User: A phenylalanine on a loop marks this site on the target, a DUF1820 domain-containing protein. The binder is a helical minibinder of 69 residues.

Target: MSNESALYRIQFINNGKNYQLYVRELVQGNLFGFIEIADFVFDSQSTVLVDPSTEKLKTEFSGVSRSFIPLQAIIRIDAVTEKGSARISDLGDNVTAFPYLPGKKP

Starting binder: SEKKRRLAELRRGYRAMKASYRRVQEAVRREPSGSPGGARILLGLHRSLLRQYEEMIRDIEAEIAADEQ

Computed backbone of the complex, before any changes:
Amino acid sequence: MSNESALYRIQFINNGKNYQLYVRELVQGNLFGFIEIADFVFDSQSTVLVDPSTEKLKTEFSGVSRSFIPLQAIIRIDAVTEKGSARISDLGDNVTAFPYLPGKKP
Amino acid sequence: SEKKRRLAELRRGYRAMKASYRRVQEAVRREPSGSPGGARILLGLHRSLLRQYEEMIRDIEAEIAADEQ
């Protein structure tokens, strides 16, 4: 029996991307140093506008019952009363991952 | 010894977790409009994990001390 006060919004970094997910279970389990999240919530209050980021996440987590997130990768955890949209975004358009630029080399 | 190597590993993990804790504390301080409940949860998880590190370190220190009698 779940209740509204047990809804969490978690933001964490994974593989260079910023994840924002809504889950009803968030616990420190038996895997030391990791936080377990489960019972993913992808439905929002409004479904008129479909965010492609949300749809990618629904697909990525469709077969996932639990995820294990290193505590150090977690940016923020909020206990919330209303579910919002799950999101995934790149951390930035940082060009440092571009190995060579046209023009001068040092 | 194996126990001394494990102690060194635990101490390294403890230091890293303390650094993570300080980063979260600083982020909370810089975002005064943030949710107090959300900050409390993440900070509490860090404190819980730090406490577990401290217990493991104390336990292995006692084992090493007993071995060196």

How are its variants compared?

Expert: Each is set against the template, the best design so far. Every structure and binding effect here is a computed prediction, with nothing measured.

User: Rate H to I at position 46 of the binder: helps, hurts, or neutral?

Expert: It is predicted to hurt badly. H46, in the binder's second helix, rests against target L71, and with isoleucine there is no reliable bound pose. A hydrophobic side chain might seem a natural partner for leucine, but the flat shape or polarity of histidine apparently matters.

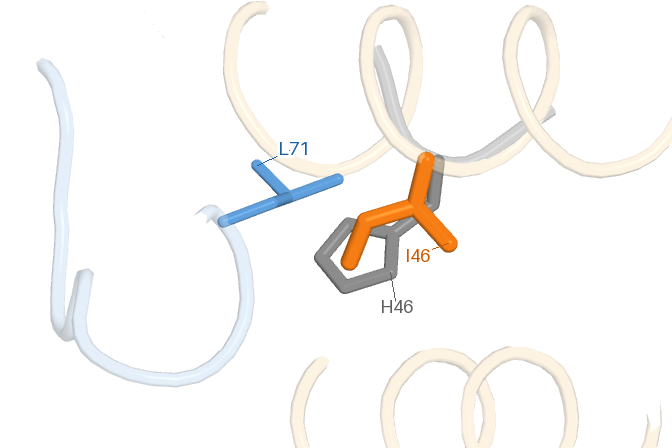
H to I at position 46, overlaid on the template's pose near target L71, with the old side chain gray, the new one orange and the target blue. The close-ups each come from a single predicted structure, whose polar contacts are dashed; the description keeps to bonds found in a majority of the models.

User: What is the expected binding outcome of L to S at position 42?

Expert: Probably greatly diminished binding. Binder L42 lies against target I74, R76 and I77, while the serine variant cannot be placed with confidence. A small polar side chain likely leaves that largely nonpolar patch uncovered.

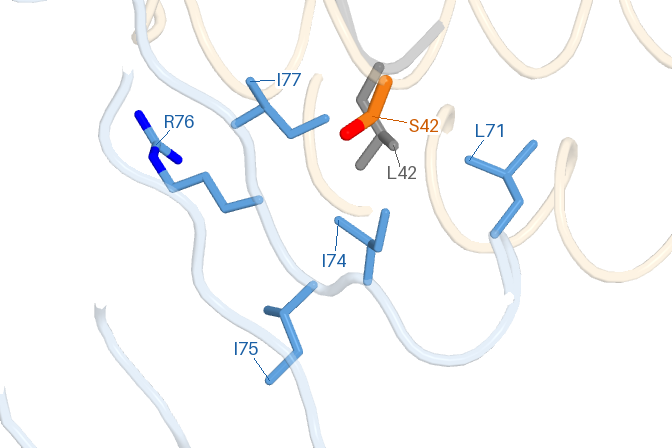
L to S at position 42, overlaid on the template's pose beside target L71 and I74 to I77.

User: Could E to D at position 31 give the binder a tighter hold on the target?

Expert: No, the predicted hold stays similar. E31, in the binder's loop, only grazes target R76, and the shorter aspartate makes no lasting contact. There seems to be little to lose.

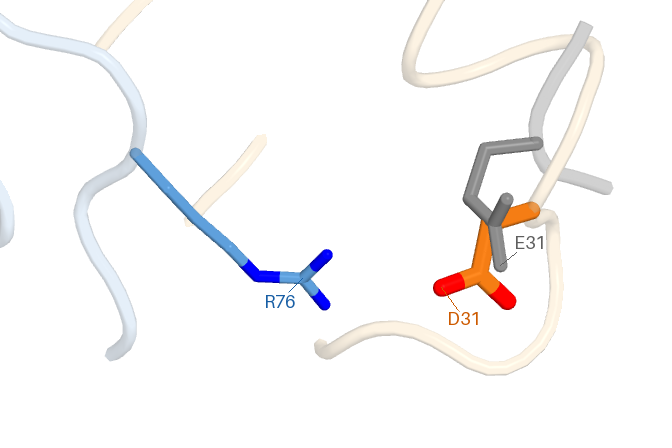
E to D at position 31, near target R76.

User: Rate H to A at position 46: helps, hurts, or neutral?

Expert: It hurts severely in the prediction. With the ring that meets target L71 gone, the binder has no dependable pose. Since isoleucine fares similarly, nonpolar character alone seems unable to replace this histidine.

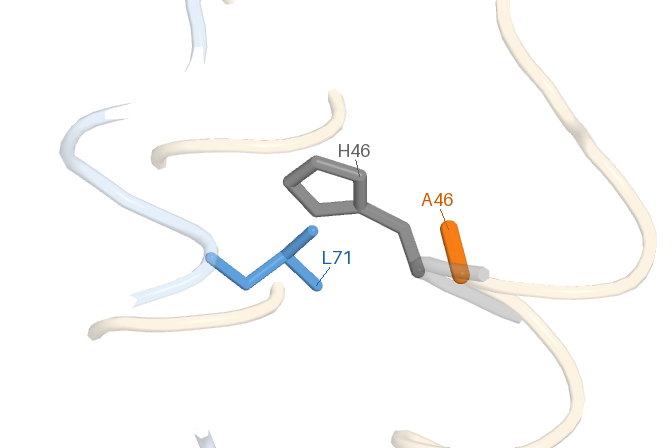
H to A at position 46, overlaid on the template's pose beside target L71.

User: What is the expected outcome of L to V at position 42?

Expert: Probably diminished binding. Valine still meets target R76 and I77 but misses I74, and binder M17 loses its contact with target L71. The setback is milder than with serine, suggesting that valine has suitable chemistry but too little reach.

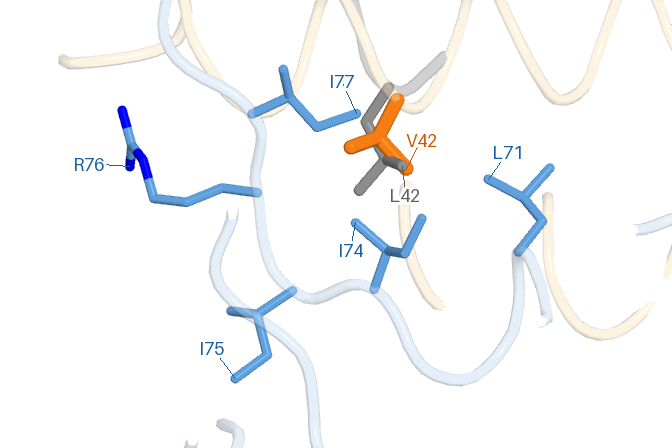
L to V at position 42, with the template overlaid on the variant's pose beside target L71 and I74 to I77.

User: Could L to Q at position 45 tighten the hold?

Expert: No, a much looser hold is predicted. Binder L45 nestles against target I35 and L71, and glutamine leaves the pose uncertain. Burying an amide against side chains that offer no hydrogen bonds is probably costly.

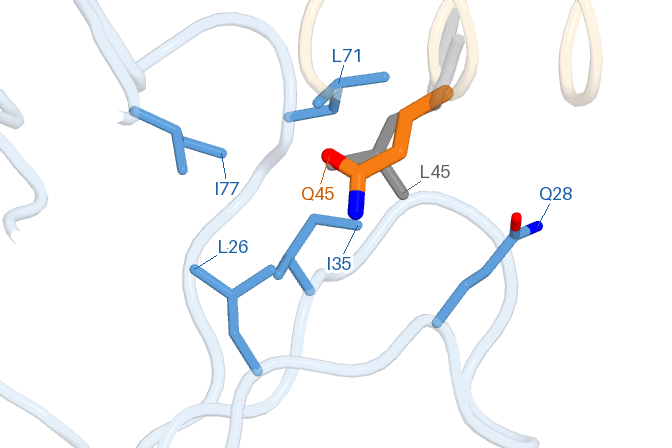
L to Q at position 45, overlaid on the template's pose among target L26, Q28, I35, L71 and I77.

User: How does L to H at position 45 rate?

Expert: It is expected to hurt a great deal. Leucine's packing against target I35 and L71 again gives way to an unreliable pose. Both polar replacements point to a need for a hydrophobic side chain here.

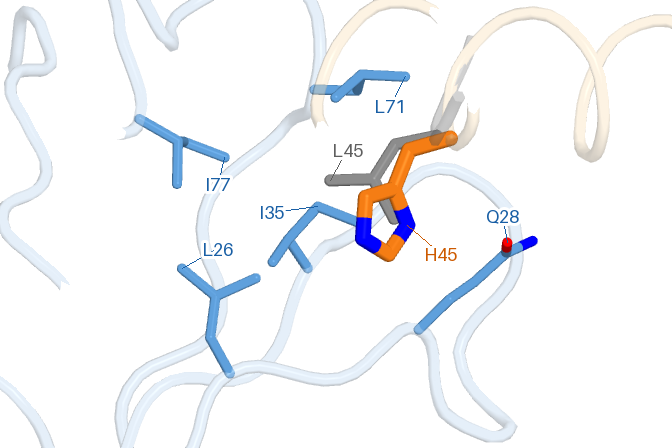
L to H at position 45, overlaid on the template's pose among target L26, Q28, I35, L71 and I77.

User: What should I expect from Y to H at position 53?

Expert: Probably diminished binding. Binder Y53 leans on target F32, the loop phenylalanine, whereas the histidine variant has no trustworthy placement. The smaller, more polar ring may be a poorer partner for that aromatic side chain.

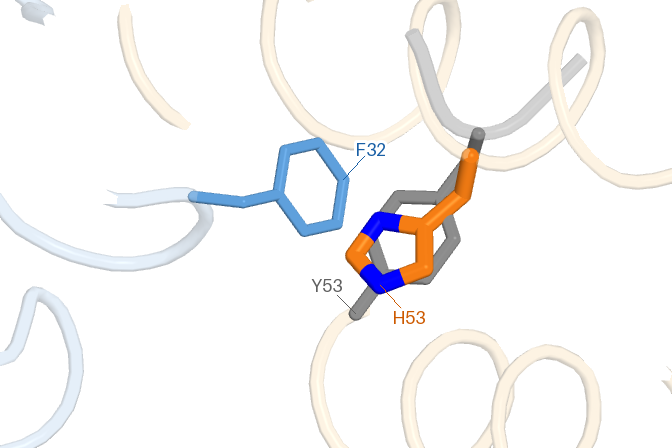
Y to H at position 53, beside target F32.

User: Could G to E at position 37 give a tighter hold?

Expert: Yes, a much tighter predicted hold, and this variant becomes the template. Glycine, early in the second helix, has no stable contact, while glutamate packs against target A79. Binder S35 also gains a hydrogen bond to the backbone of A79, although binder I41 loses touch with target I77. No salt bridge appears for E37, so the gain may come from packing and from a steadier helix once the flexible glycine is replaced.

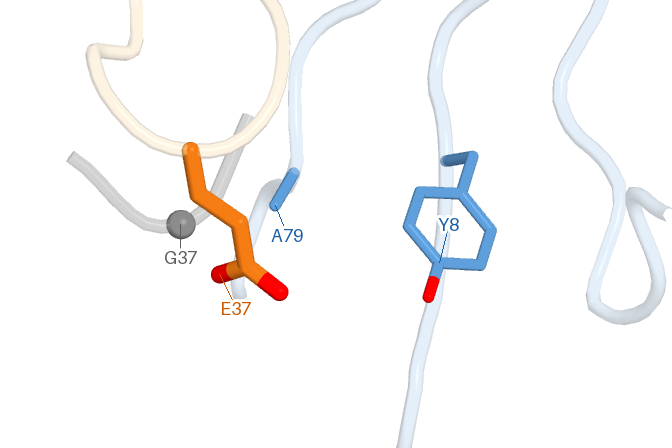
G to E at position 37, near target Y8 and A79.

User: Rate G to W at position 34: helps, hurts, or neutral?

Expert: It is predicted to help, and W34 joins E37 in the template. This glycine in the binder's loop only skims target R76 and D78. Tryptophan lies against R76 and hydrogen bonds to the backbone of target I77. A broad ring suits the flat face of an arginine, and the two contacts plausibly fasten the loop to the target's strand.

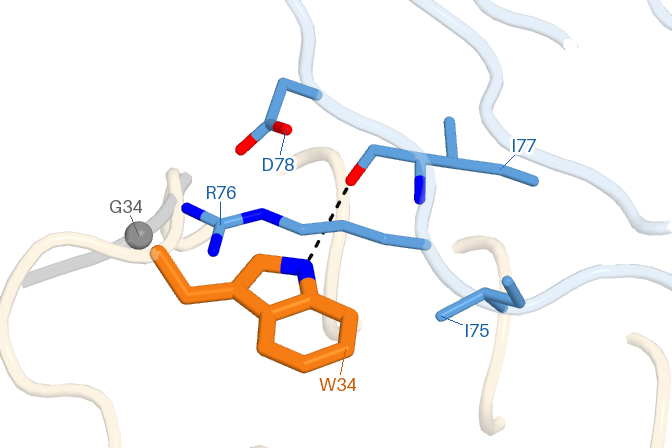
G to W at position 34, alongside target I75 to D78.

User: What is the expected binding outcome of G to W at position 38?

Expert: Probably far weaker binding. Binder G38 sits close to target I77, D78 and A79, just brushing them, and the tryptophan variant finds no convincing pose. The helix likely passes too near the strand to fit a bulky ring.

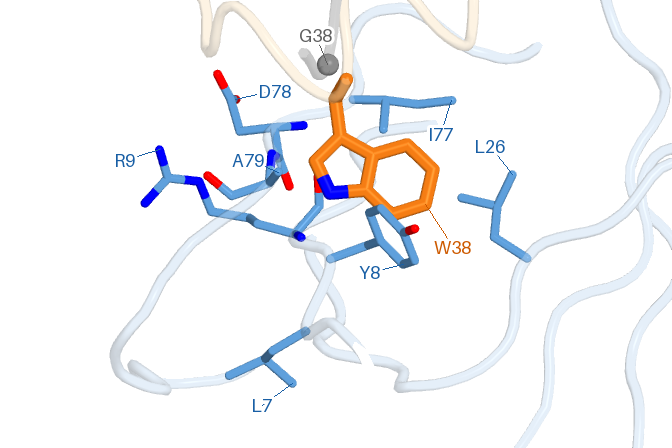
G to W at position 38, overlaid on the template's pose near target Y8 and I77 to A79.

User: Could R to Y at position 6 strengthen the hold?

Expert: Yes, the modelled hold is tighter, and Y6 is carried forward too. Arginine, in the binder's first helix, makes no consistent contact, but tyrosine lies along target K104, K105 and P106. Binder E2 now reaches P106 as well, and binder E9 meets target P102 and hydrogen bonds to the backbone of target G103. The ring probably offers a surface for the proline and the lysines' hydrocarbon stems, and removing a positive charge near them may also help.

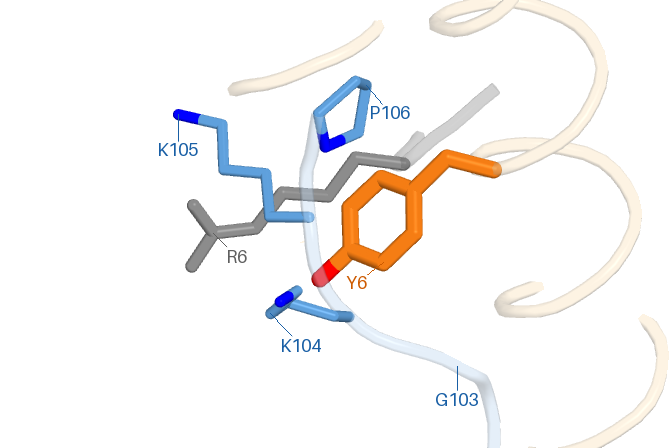
R to Y at position 6, beside target G103 to P106.

User: Does A to G at position 16 help, hurt, or neither?

Expert: It is neutral in the prediction, so the template keeps alanine. Binder A16 has only glancing contact with target Q72 and Y100. Glycine forms a backbone hydrogen bond to Q72, and binder E9 picks up Y100. These additions bring no clear benefit, perhaps because glycine also makes a helix less stable.

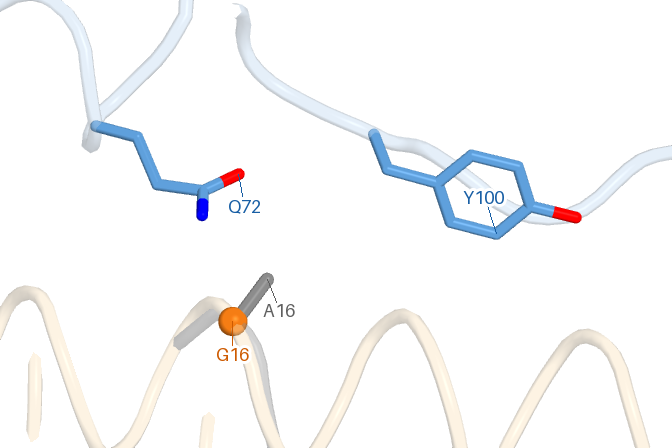
A to G at position 16, near target Q72 and Y100.

User: What outcome is expected for L to F at position 49?

Expert: Probably unchanged binding, and leucine stays. In the template, L49 touches target Q28, G33 and L71. Phenylalanine keeps those and adds target F32 and I35, while binder L45 gains Q28. Either hydrophobic side chain seems to fit, and more contacts need not mean a better design.

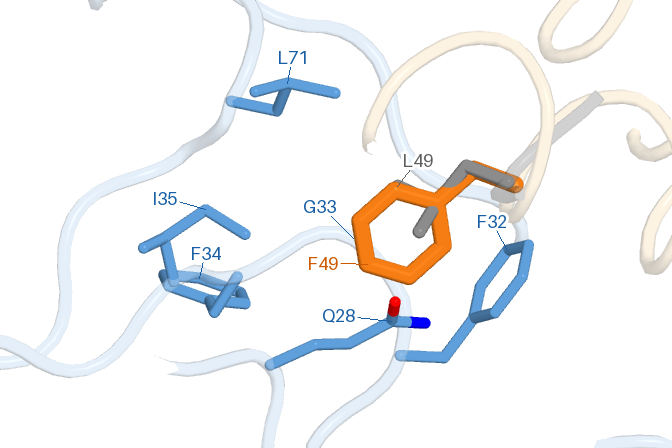
L to F at position 49, among target Q28, F32 to I35 and L71.

User: Could L to D at position 42 give a tighter hold?

Expert: No, the computed hold is far looser. Leucine covers target I74, R76 and I77, and aspartate yields no credible pose. Despite the nearby arginine, this position appears to need nonpolar bulk, as the serine and valine variants also suggest.

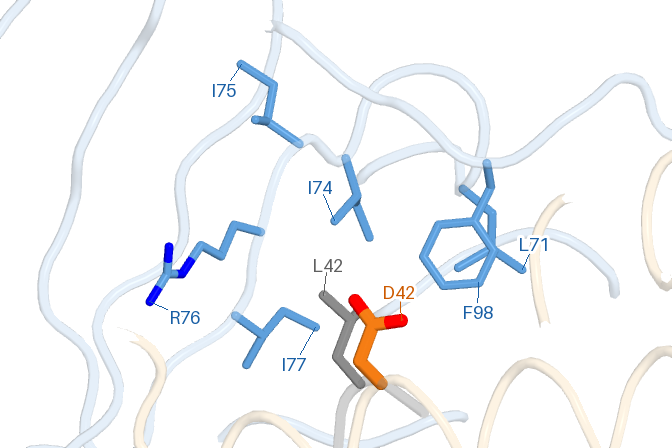
L to D at position 42, overlaid on the template's pose near target L71, I74 to I77 and F98.

User: Rate S to D at position 48: helps, hurts, or neutral?

Expert: Neutral, as modelled, so the mutation is not kept. Binder S48 hydrogen bonds to target Q28, which aspartate hardly reaches. That bond probably contributes little, as is common where water can take a partner's place.

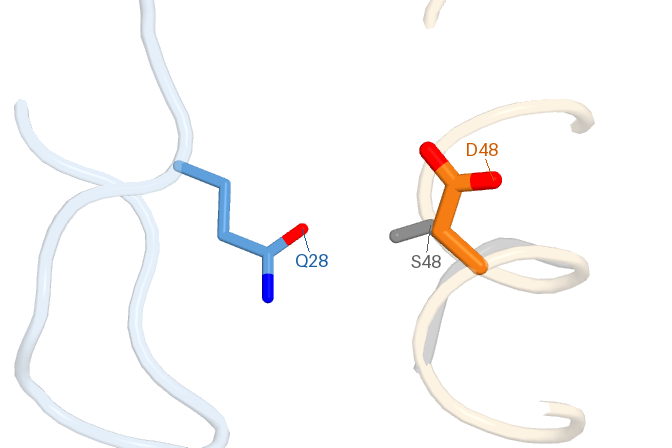
S to D at position 48, beside target Q28.

User: What is the expected binding outcome of Y to E at position 6?

Expert: Probably diminished binding, so tyrosine stays. Its contacts with target K104, K105 and P106 vanish, as do those of binder E2 with P106 and binder E9 with target P102 and G103. Glutamate forms no steady pairing with either lysine, which suggests that ring packing matters more here than opposite charge.

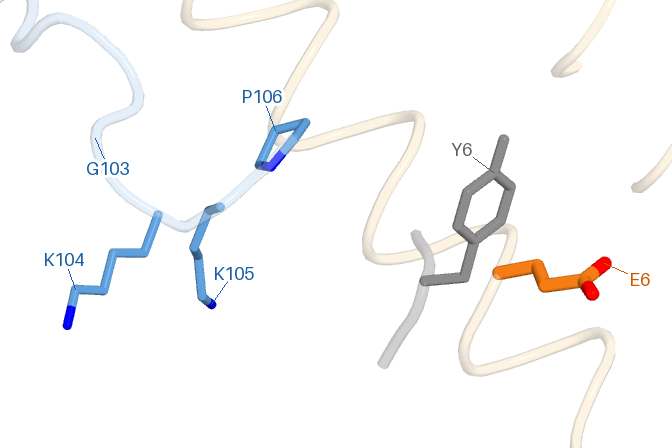
Y to E at position 6, beside target G103 to P106.

User: Which design ranks best overall?

Expert: The one with R to Y at position 6, G to W at position 34 and G to E at position 37. It is predicted to bind far better than the start, and its interface is modelled with confidence.

Its sequence: SEKKRYLAELRRGYRAMKASYRRVQEAVRREPSWSPEGARILLGLHRSLLRQYEEMIRDIEAEIAADEQ

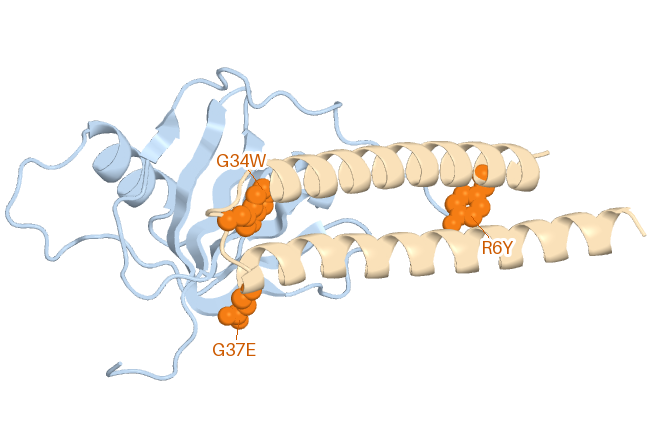
The whole final complex, with the target pale blue, the binder pale orange and the side chains that differ from the start as orange spheres.

User: What does this target want from a binder?

Expert: The predictions favor a largely hydrophobic center on the binder's second helix: L42 against target I74, R76 and I77, L45 against target I35 and L71, and a histidine at position 46 beside L71. Binder position 49 accepts leucine or phenylalanine, and position 53 prefers tyrosine to histidine against target F32.

Around that center, they favor binder E37 against target A79, with aromatic rings on either flank: binder W34 at target R76 and I77, and binder Y6 along target K104 to P106. The mutations tried at binder positions 16, 31 and 48 make little difference.

They disfavor shorter or polar side chains at binder position 42, polar ones at 45, isoleucine or alanine at 46, a bulky ring in place of G38, and a negative charge in place of the ring at position 6.